# Side-chain replacements in an antibody Fv against a VRR-NUC domain-containing protein

An arginine on a helix of the target, a VRR-NUC domain-containing protein, is the most distinctive residue of the site considered here. In the starting model it hydrogen-bonds to the backbone of an antibody Fv, between a hydrophobic patch and a run of acidic side chains.

Target sequence: MERERDIEKYLKAQVEEMGGLFMKFVSPGNDGVPDRIAIMPGGHVWFVELKTSKGRTTAIQEWQIEQLKKRDVPAIVVKGMIGARVFIETLRDEQDGLL

Starting Fv: VH: EVQLVESGGGLVQPGRSLRLSCTASGFTFSKYAMSWVRQAPGKGLEWVAEIRKRRRRYHTEYAESVKGRFTISRDDSKSIVYLQMNSLRTEDTALYYCTRDMIYAADYYIVSDNDDLVWGKGTTVTVSS VL: DIQMTQSPSSVSASVGDRVTITCRASQSVVFFLNWYQQKPGKAPKLLIYAADNLASGVPSRFSGSGSGTDFTLTISSLQPEDFASYFCQQFHSAPYTFGGGTKVEME

Here is the predicted structure of the unmutated complex.
């Protein structure tokens, strides 16, 4: 069974292999904030909401992501192992100067 | 409705060329990687080639069995993916399928049950003397 | 290249039977394995993606499990429409190789 823990483990390993940090993010009093941060070499920071393939974002989570987007802060919902692979490929492209 | 329709198959002699086309509809073609997969008569499936989207500079990958002989390309304005097959061999005889790979947009939000991998109906290539 | 070994190559079964098909990769593909169903004269249809996720419209009697090198497709109670060939495919790294297939046929 696909579990959020397994997806996180993959993401953390891949981000660290690229020289980055993959950390839990908590903002007390602000419900629905993305629950992870990927911090990459070169000063690139992504807020990440992690879900299984069957998980759904709540209205408050969607609102929080939109607030980050409005301020040009990278934020993404990563759904399942497929989403995680896509996110890692995006980080590699960013590192290679292709974004 | 998502549809992939292949064409351009036929009977050709070894050493000759064919170009297959796959016309896509019902989705935003430029957002997806596309592939070709083939199935020889009575045999299993063999992945042939993949072409990535423009944002990934149309990067291509090939199976070793076709590398140097086949070229995958795409025309996003027409929503068509091509397979140029040169120096055809009898072992290239197969039903050729076009596939839409799963989408993985990483900008801000990835949500859709309609992003499943999709197969076309196939076009037959027969290479014989 | 990652080799995919699928077994059995065929199975004879009756409606209502539990059917299990296995796929083994020569090196880890993490979770990046799909299962397809193919009926005679038809294109393959995605059943399971990324090891254990049901594709849209696939009945819950189909399930997938495994990670790394060992993967299983299970049909919990075979139905008449399930007599078909089944294929696994890894999509961890190119070339995205397929297993040899398993034909599920009526006893």

All structures, and all gains, losses and unchanged outcomes, are computed rather than measured. Binder residues are labelled VH or VL, and numbering runs sequentially along each chain. Each variant is made from, and compared with, the best design so far, called the template.

## VL His92 to Asn

With VL His92 changed to Asn, the Fv is predicted to bind more readily. Both residues hydrogen-bond to target Arg85 through the CDR-L3 backbone, so the contacts do not explain the gain. The replacement is carried forward.

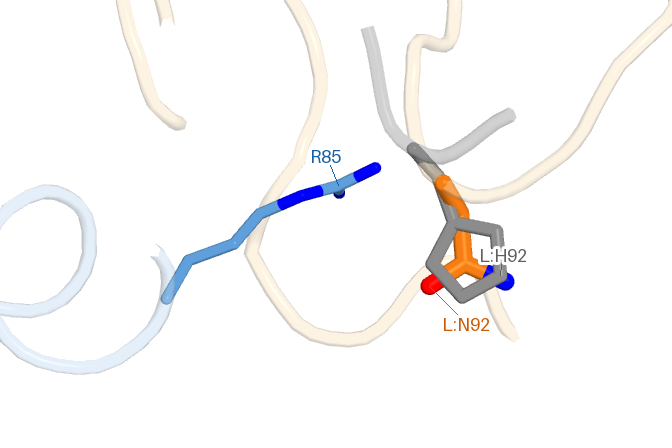
VL His92 to Asn beside target Arg85, with the old side chain gray, the new one orange and the target blue. Throughout, dashed lines are the polar contacts of just the one model drawn; only those that persist from model to model count as bonds in the text.

## VH Ile103 to Met

Relative to the template, VH Ile103 to Met weakens the modelled association. The CDR-H3 isoleucine rests against target Arg85, whereas the methionine variant cannot be placed reliably. A branched side chain may fit there better than a flexible one, and isoleucine stays.

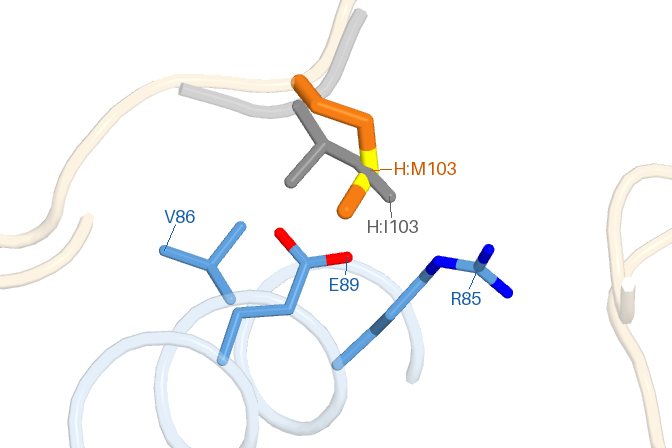
VH Ile103 to Met, with target Arg85, Val86 and Glu89.

## VL Val30 to Leu

For predicted binding, VL Val30 to Leu is neutral. In CDR-L1, valine only grazes target Tyr10 and Met81, while the longer leucine settles against Tyr10. The closer contact brings no evident advantage, and the template keeps valine.

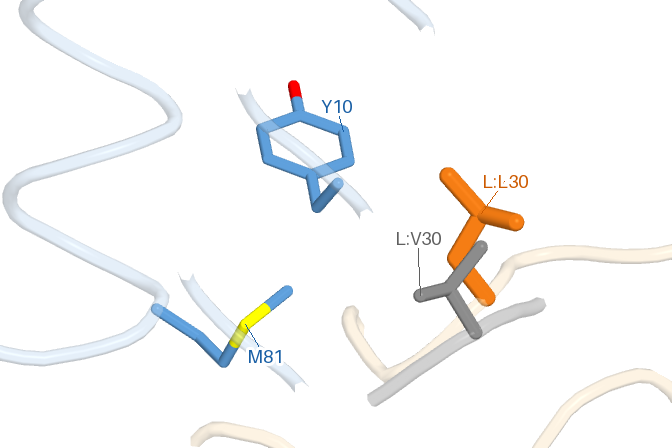
VL Val30 to Leu, with target Tyr10 and Met81.

## VL Phe91 to Met

The VL Phe91 to Met variant is expected to bind worse. This CDR-L3 phenylalanine lies against target Ile82 while its backbone hydrogen-bonds to target Arg85. Methionine yields no dependable structure, suggesting that hydrophobicity alone cannot substitute for the ring. Phenylalanine is retained.

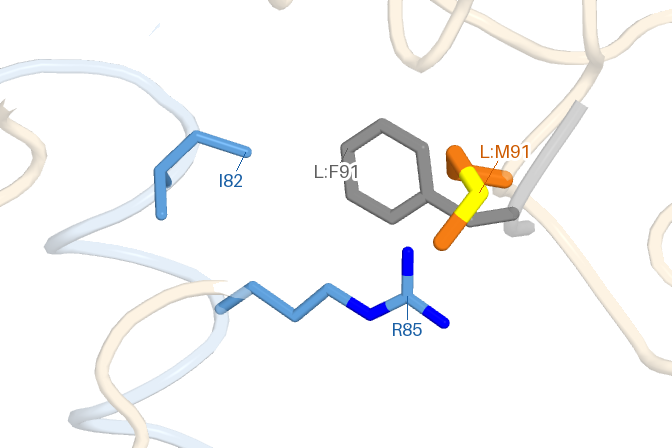
VL Phe91 to Met, with target Ile82 and Arg85.

## VH Lys53 to His

Once VH Lys53 becomes His, the Fv is computed to bind more readily. Neither residue holds a stable contact with the target from this CDR-H2 position. Elsewhere, VH Tyr104 now meets target Val86 and VH Tyr109 meets target Lys69, so the benefit may be indirect, through the seating of CDR-H3. Histidine enters the template.

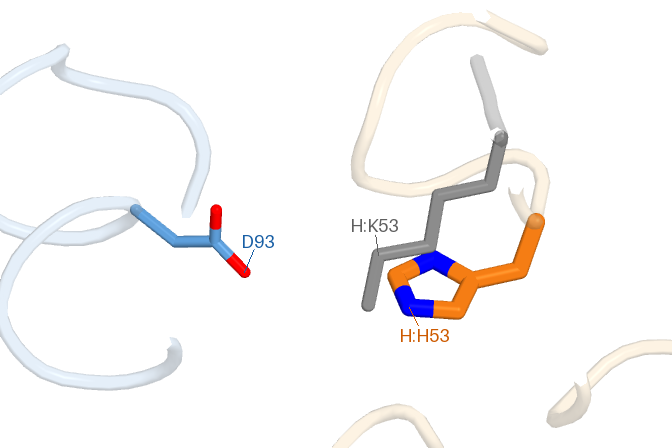
VH Lys53 to His, with target Asp93.

## VH Val111 to Ile

Compared with the template, VH Val111 to Ile leaves the predicted association essentially unaltered. The CDR-H3 valine contacts target Val77. Isoleucine contacts target Ile76, Gly83, Val86 and Phe87, and its backbone pairs with that of target Val77 and Lys79. These broader contacts do not translate into a gain, and valine remains.

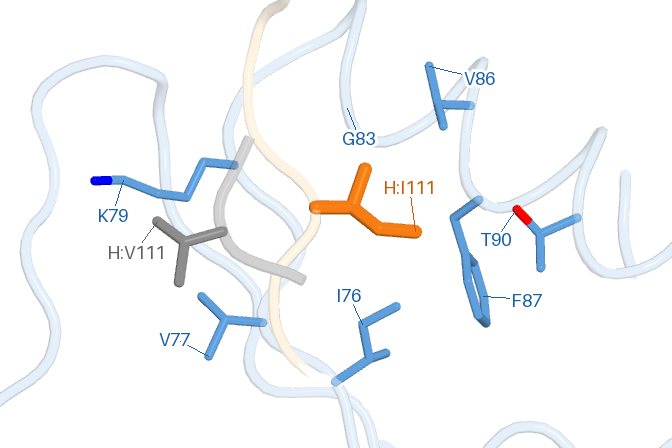
VH Val111 to Ile, with target Ile76, Val77, Lys79, Gly83, Val86 and Phe87.

## VL Phe32 to Pro

For modelled binding, VL Phe32 to Pro is strongly detrimental. The CDR-L1 ring lies against target Tyr10, Met81 and Arg85, and the proline variant has no trustworthy bound arrangement. Loss of that broad aromatic surface is a likely cause, perhaps compounded by proline's constraint on the backbone. The template is unchanged.

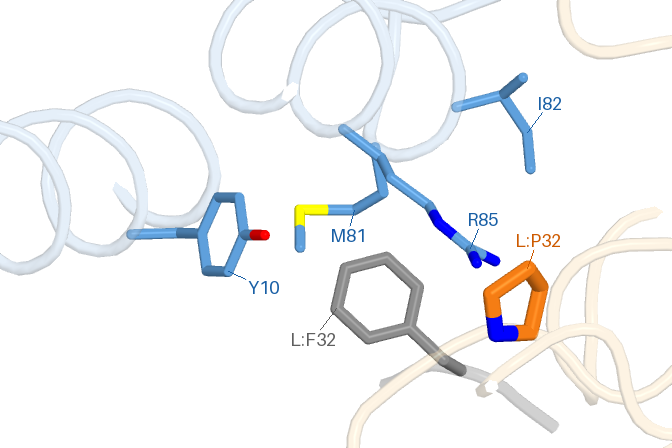
VL Phe32 to Pro, with target Tyr10, Met81, Ile82 and Arg85.

## VH Ile103 to Arg

The VH Ile103 to Arg variant is predicted to bind worse. Arginine touches target Val86 and forms a salt bridge with target Glu89, but it also brings positive charge close to target Arg85, against which isoleucine packs. Repulsion and the lost fit plausibly outweigh the new bridge, and the replacement is dropped.

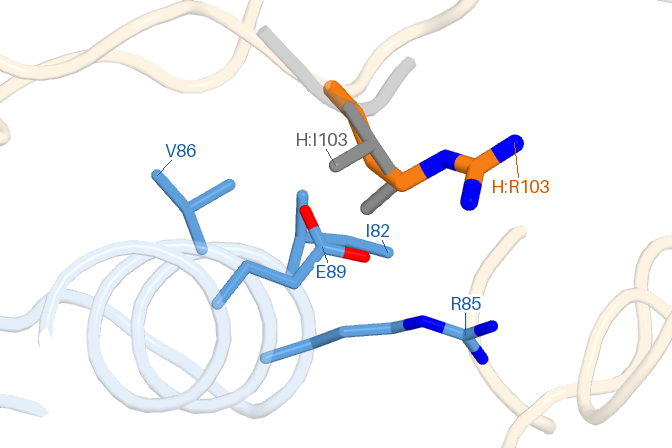
VH Ile103 to Arg, with target Ile82, Arg85, Val86 and Glu89.

## VH Ala33 to Trp

With VH Ala33 changed to Trp, the Fv is expected to bind more readily. Alanine makes no lasting contact from CDR-H1, whereas the large indole reaches target Glu89. VH Arg52 loses its salt bridge to that glutamate, while VH Arg55 gains one to target Asp93 and VH Asp113 hydrogen-bonds to the backbone of target Gly83. Both the added packing and this rearrangement may contribute. Tryptophan is carried forward.

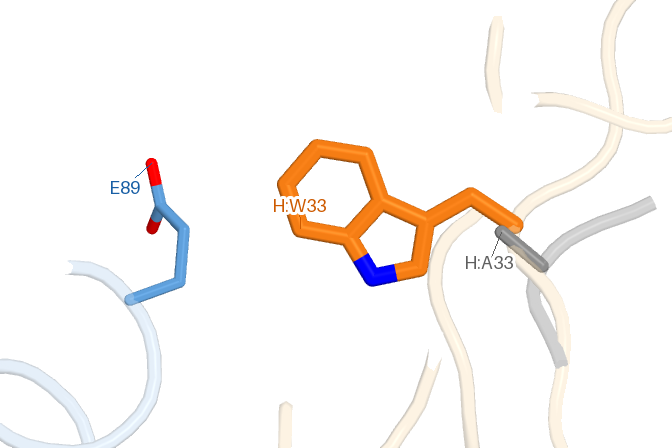
VH Ala33 to Trp, with target Glu89.

## VH Tyr108 to Asp

Relative to the template, VH Tyr108 to Asp strengthens the computed association. The CDR-H3 tyrosine leans on target Trp46, while aspartate merely brushes target Ile76. VH Tyr109 gains contact with target Ile65, and VH Asp113 ceases to pack against target Ser53. Since aspartate itself touches so little, the smaller residue may let the loop settle more favorably. This variant becomes the template.

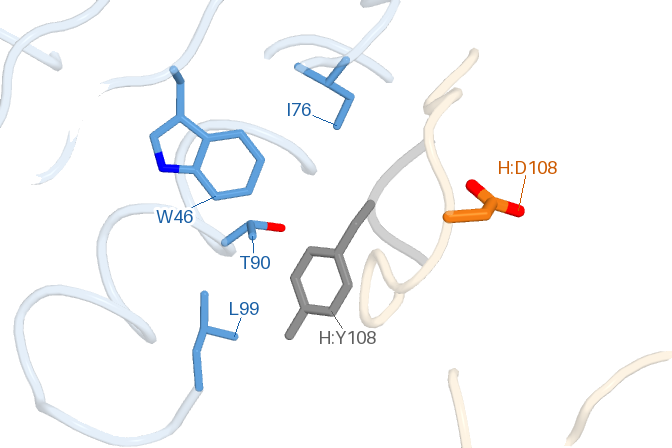
VH Tyr108 to Asp, with target Trp46, Ile76, Thr90 and Leu99.

## VL Phe31 to Ser

In its predicted effect on binding, VL Phe31 to Ser is neutral. Phenylalanine touches target Asp6 and Met81 from CDR-L1, and serine preserves only the Met81 contact. This ring appears dispensable, although the template keeps it.

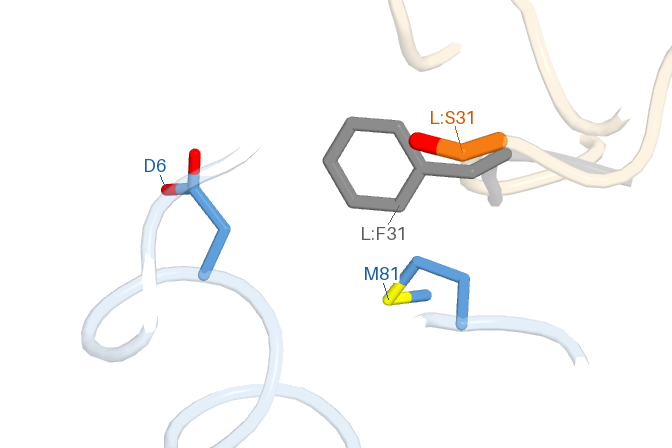
VL Phe31 to Ser, with target Asp6 and Met81.

## VL Asn92 to Glu

The VL Asn92 to Glu variant is computed to bind far worse. The backbone hydrogen bond to target Arg85 persists, so the local contact does not explain the decline. Further away, VH Arg55 loses its salt bridge to target Asp93 and its packing with target Leu98 and Leu99. VH Arg52 regains its bridge to target Glu89 and VH Ile103 reaches target Val86, apparently without compensating. Asparagine stays.

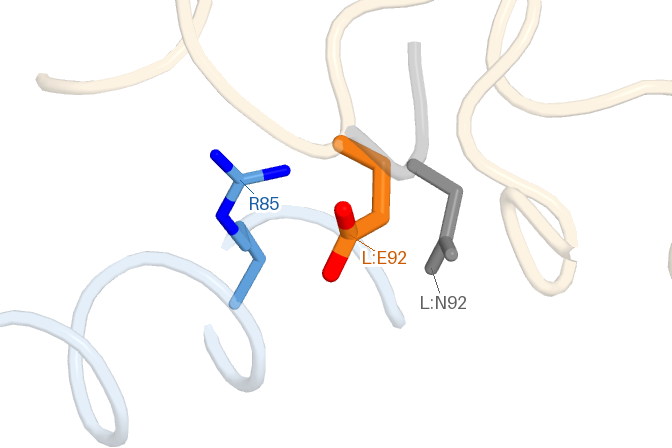
VL Asn92 to Glu, with target Arg85.

## VH Ile103 to Asp

When VH Ile103 becomes Asp, the Fv is predicted to bind much less readily. Although its charge complements target Arg85, aspartate gives up the packing there and finds no stable partner. VH Arg55 loses target Asp93 and Leu98, and VH Arg56 loses its bridge to target Asp96, while VH Arg52 recovers target Glu89. Taken with methionine and arginine, this suggests a need for the branched, nonpolar shape of isoleucine, which is retained.

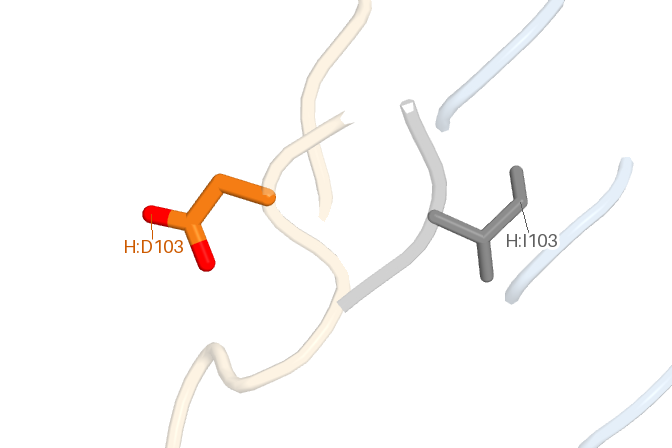
VH Ile103 to Asp, with the old binder laid onto the new pose and no target residue close enough to draw.

## VL Phe91 to Tyr

Against the template, VL Phe91 to Tyr greatly weakens the modelled association. Phenylalanine engages target Ile82 and Arg85, but the tyrosine variant cannot be positioned with confidence. The added hydroxyl may be hard to accommodate in a snug nonpolar space, a reading consistent with the methionine result. Phenylalanine remains.

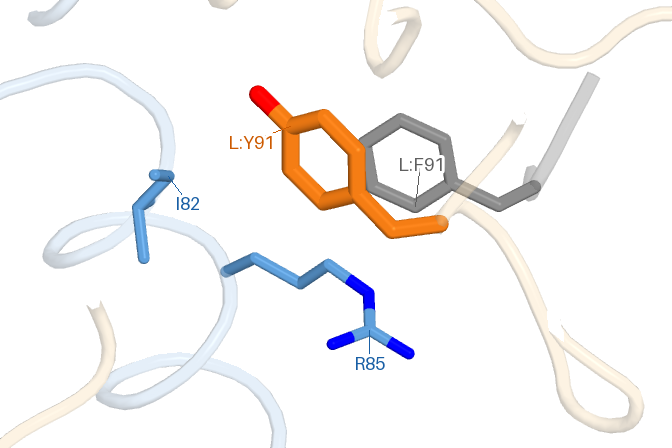
VL Phe91 to Tyr, with target Ile82 and Arg85.

## VL Phe32 to Asn

For predicted binding, VL Phe32 to Asn is severely detrimental. No reliable complex emerges, and a small polar amide probably cannot span target Tyr10, Met81 and Arg85 as the ring does. As with proline, missing aromatic packing is the simplest inference. The replacement is not kept.

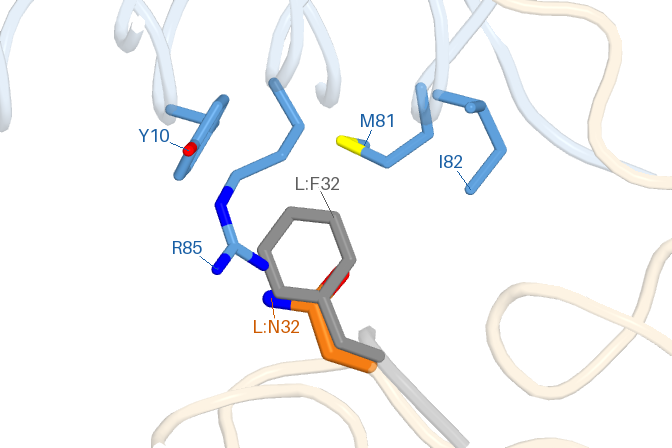
VL Phe32 to Asn, with the variant laid onto the earlier design's pose beside target Tyr10, Met81, Ile82 and Arg85.

## The resulting Fv and the preferences of the site

The highest-ranked design combines VL His92 to Asn with VH Lys53 to His, VH Ala33 to Trp and VH Tyr108 to Asp. It is predicted to bind far better than the starting Fv, and its interface is modelled with confidence.

Final Fv: VH: EVQLVESGGGLVQPGRSLRLSCTASGFTFSKYWMSWVRQAPGKGLEWVAEIRHRRRRYHTEYAESVKGRFTISRDDSKSIVYLQMNSLRTEDTALYYCTRDMIYAADDYIVSDNDDLVWGKGTTVTVSS VL: DIQMTQSPSSVSASVGDRVTITCRASQSVVFFLNWYQQKPGKAPKLLIYAADNLASGVPSRFSGSGSGTDFTLTISSLQPEDFASYFCQQFNSAPYTFGGGTKVEME

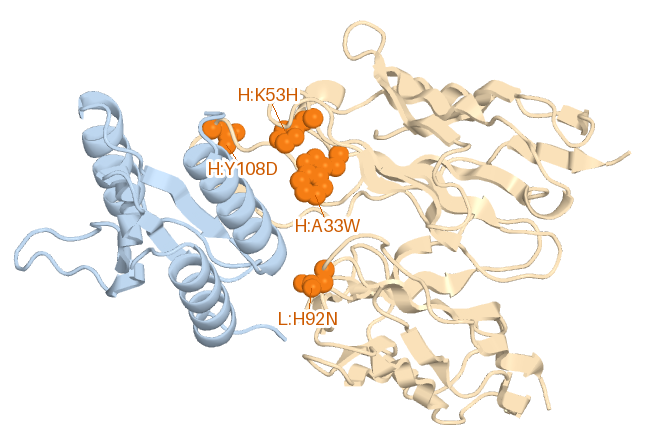
The whole final complex, with the target pale blue, the binder pale orange and side chains that differ from the start as orange spheres.

The predictions favor closely fitted nonpolar side chains around target Met81, Ile82 and Arg85: phenylalanine at VL 32 and VL 91, and isoleucine at VH 103. At VL 92, whose backbone meets target Arg85, they prefer neutral asparagine. Along the acidic end of the helix, the favored model places VH Trp33 against target Glu89, with VH Arg55 and Arg56 facing target Asp93 and the latter also reaching Asp96. CDR-H3 pairs its backbone with the target strand at Val77 and Lys79, where either valine or isoleucine serves at VH 111. Histidine at VH 53 and aspartate at VH 108 are preferred despite little direct contact, while VL 30 and VL 31 tolerate the changes tried.

The predictions disfavor removing the ring at VL 32 or VL 91, adding a hydroxyl at VL 91, placing glutamate at VL 92, and putting a flexible or charged residue at VH 103, even where a salt bridge seems within reach.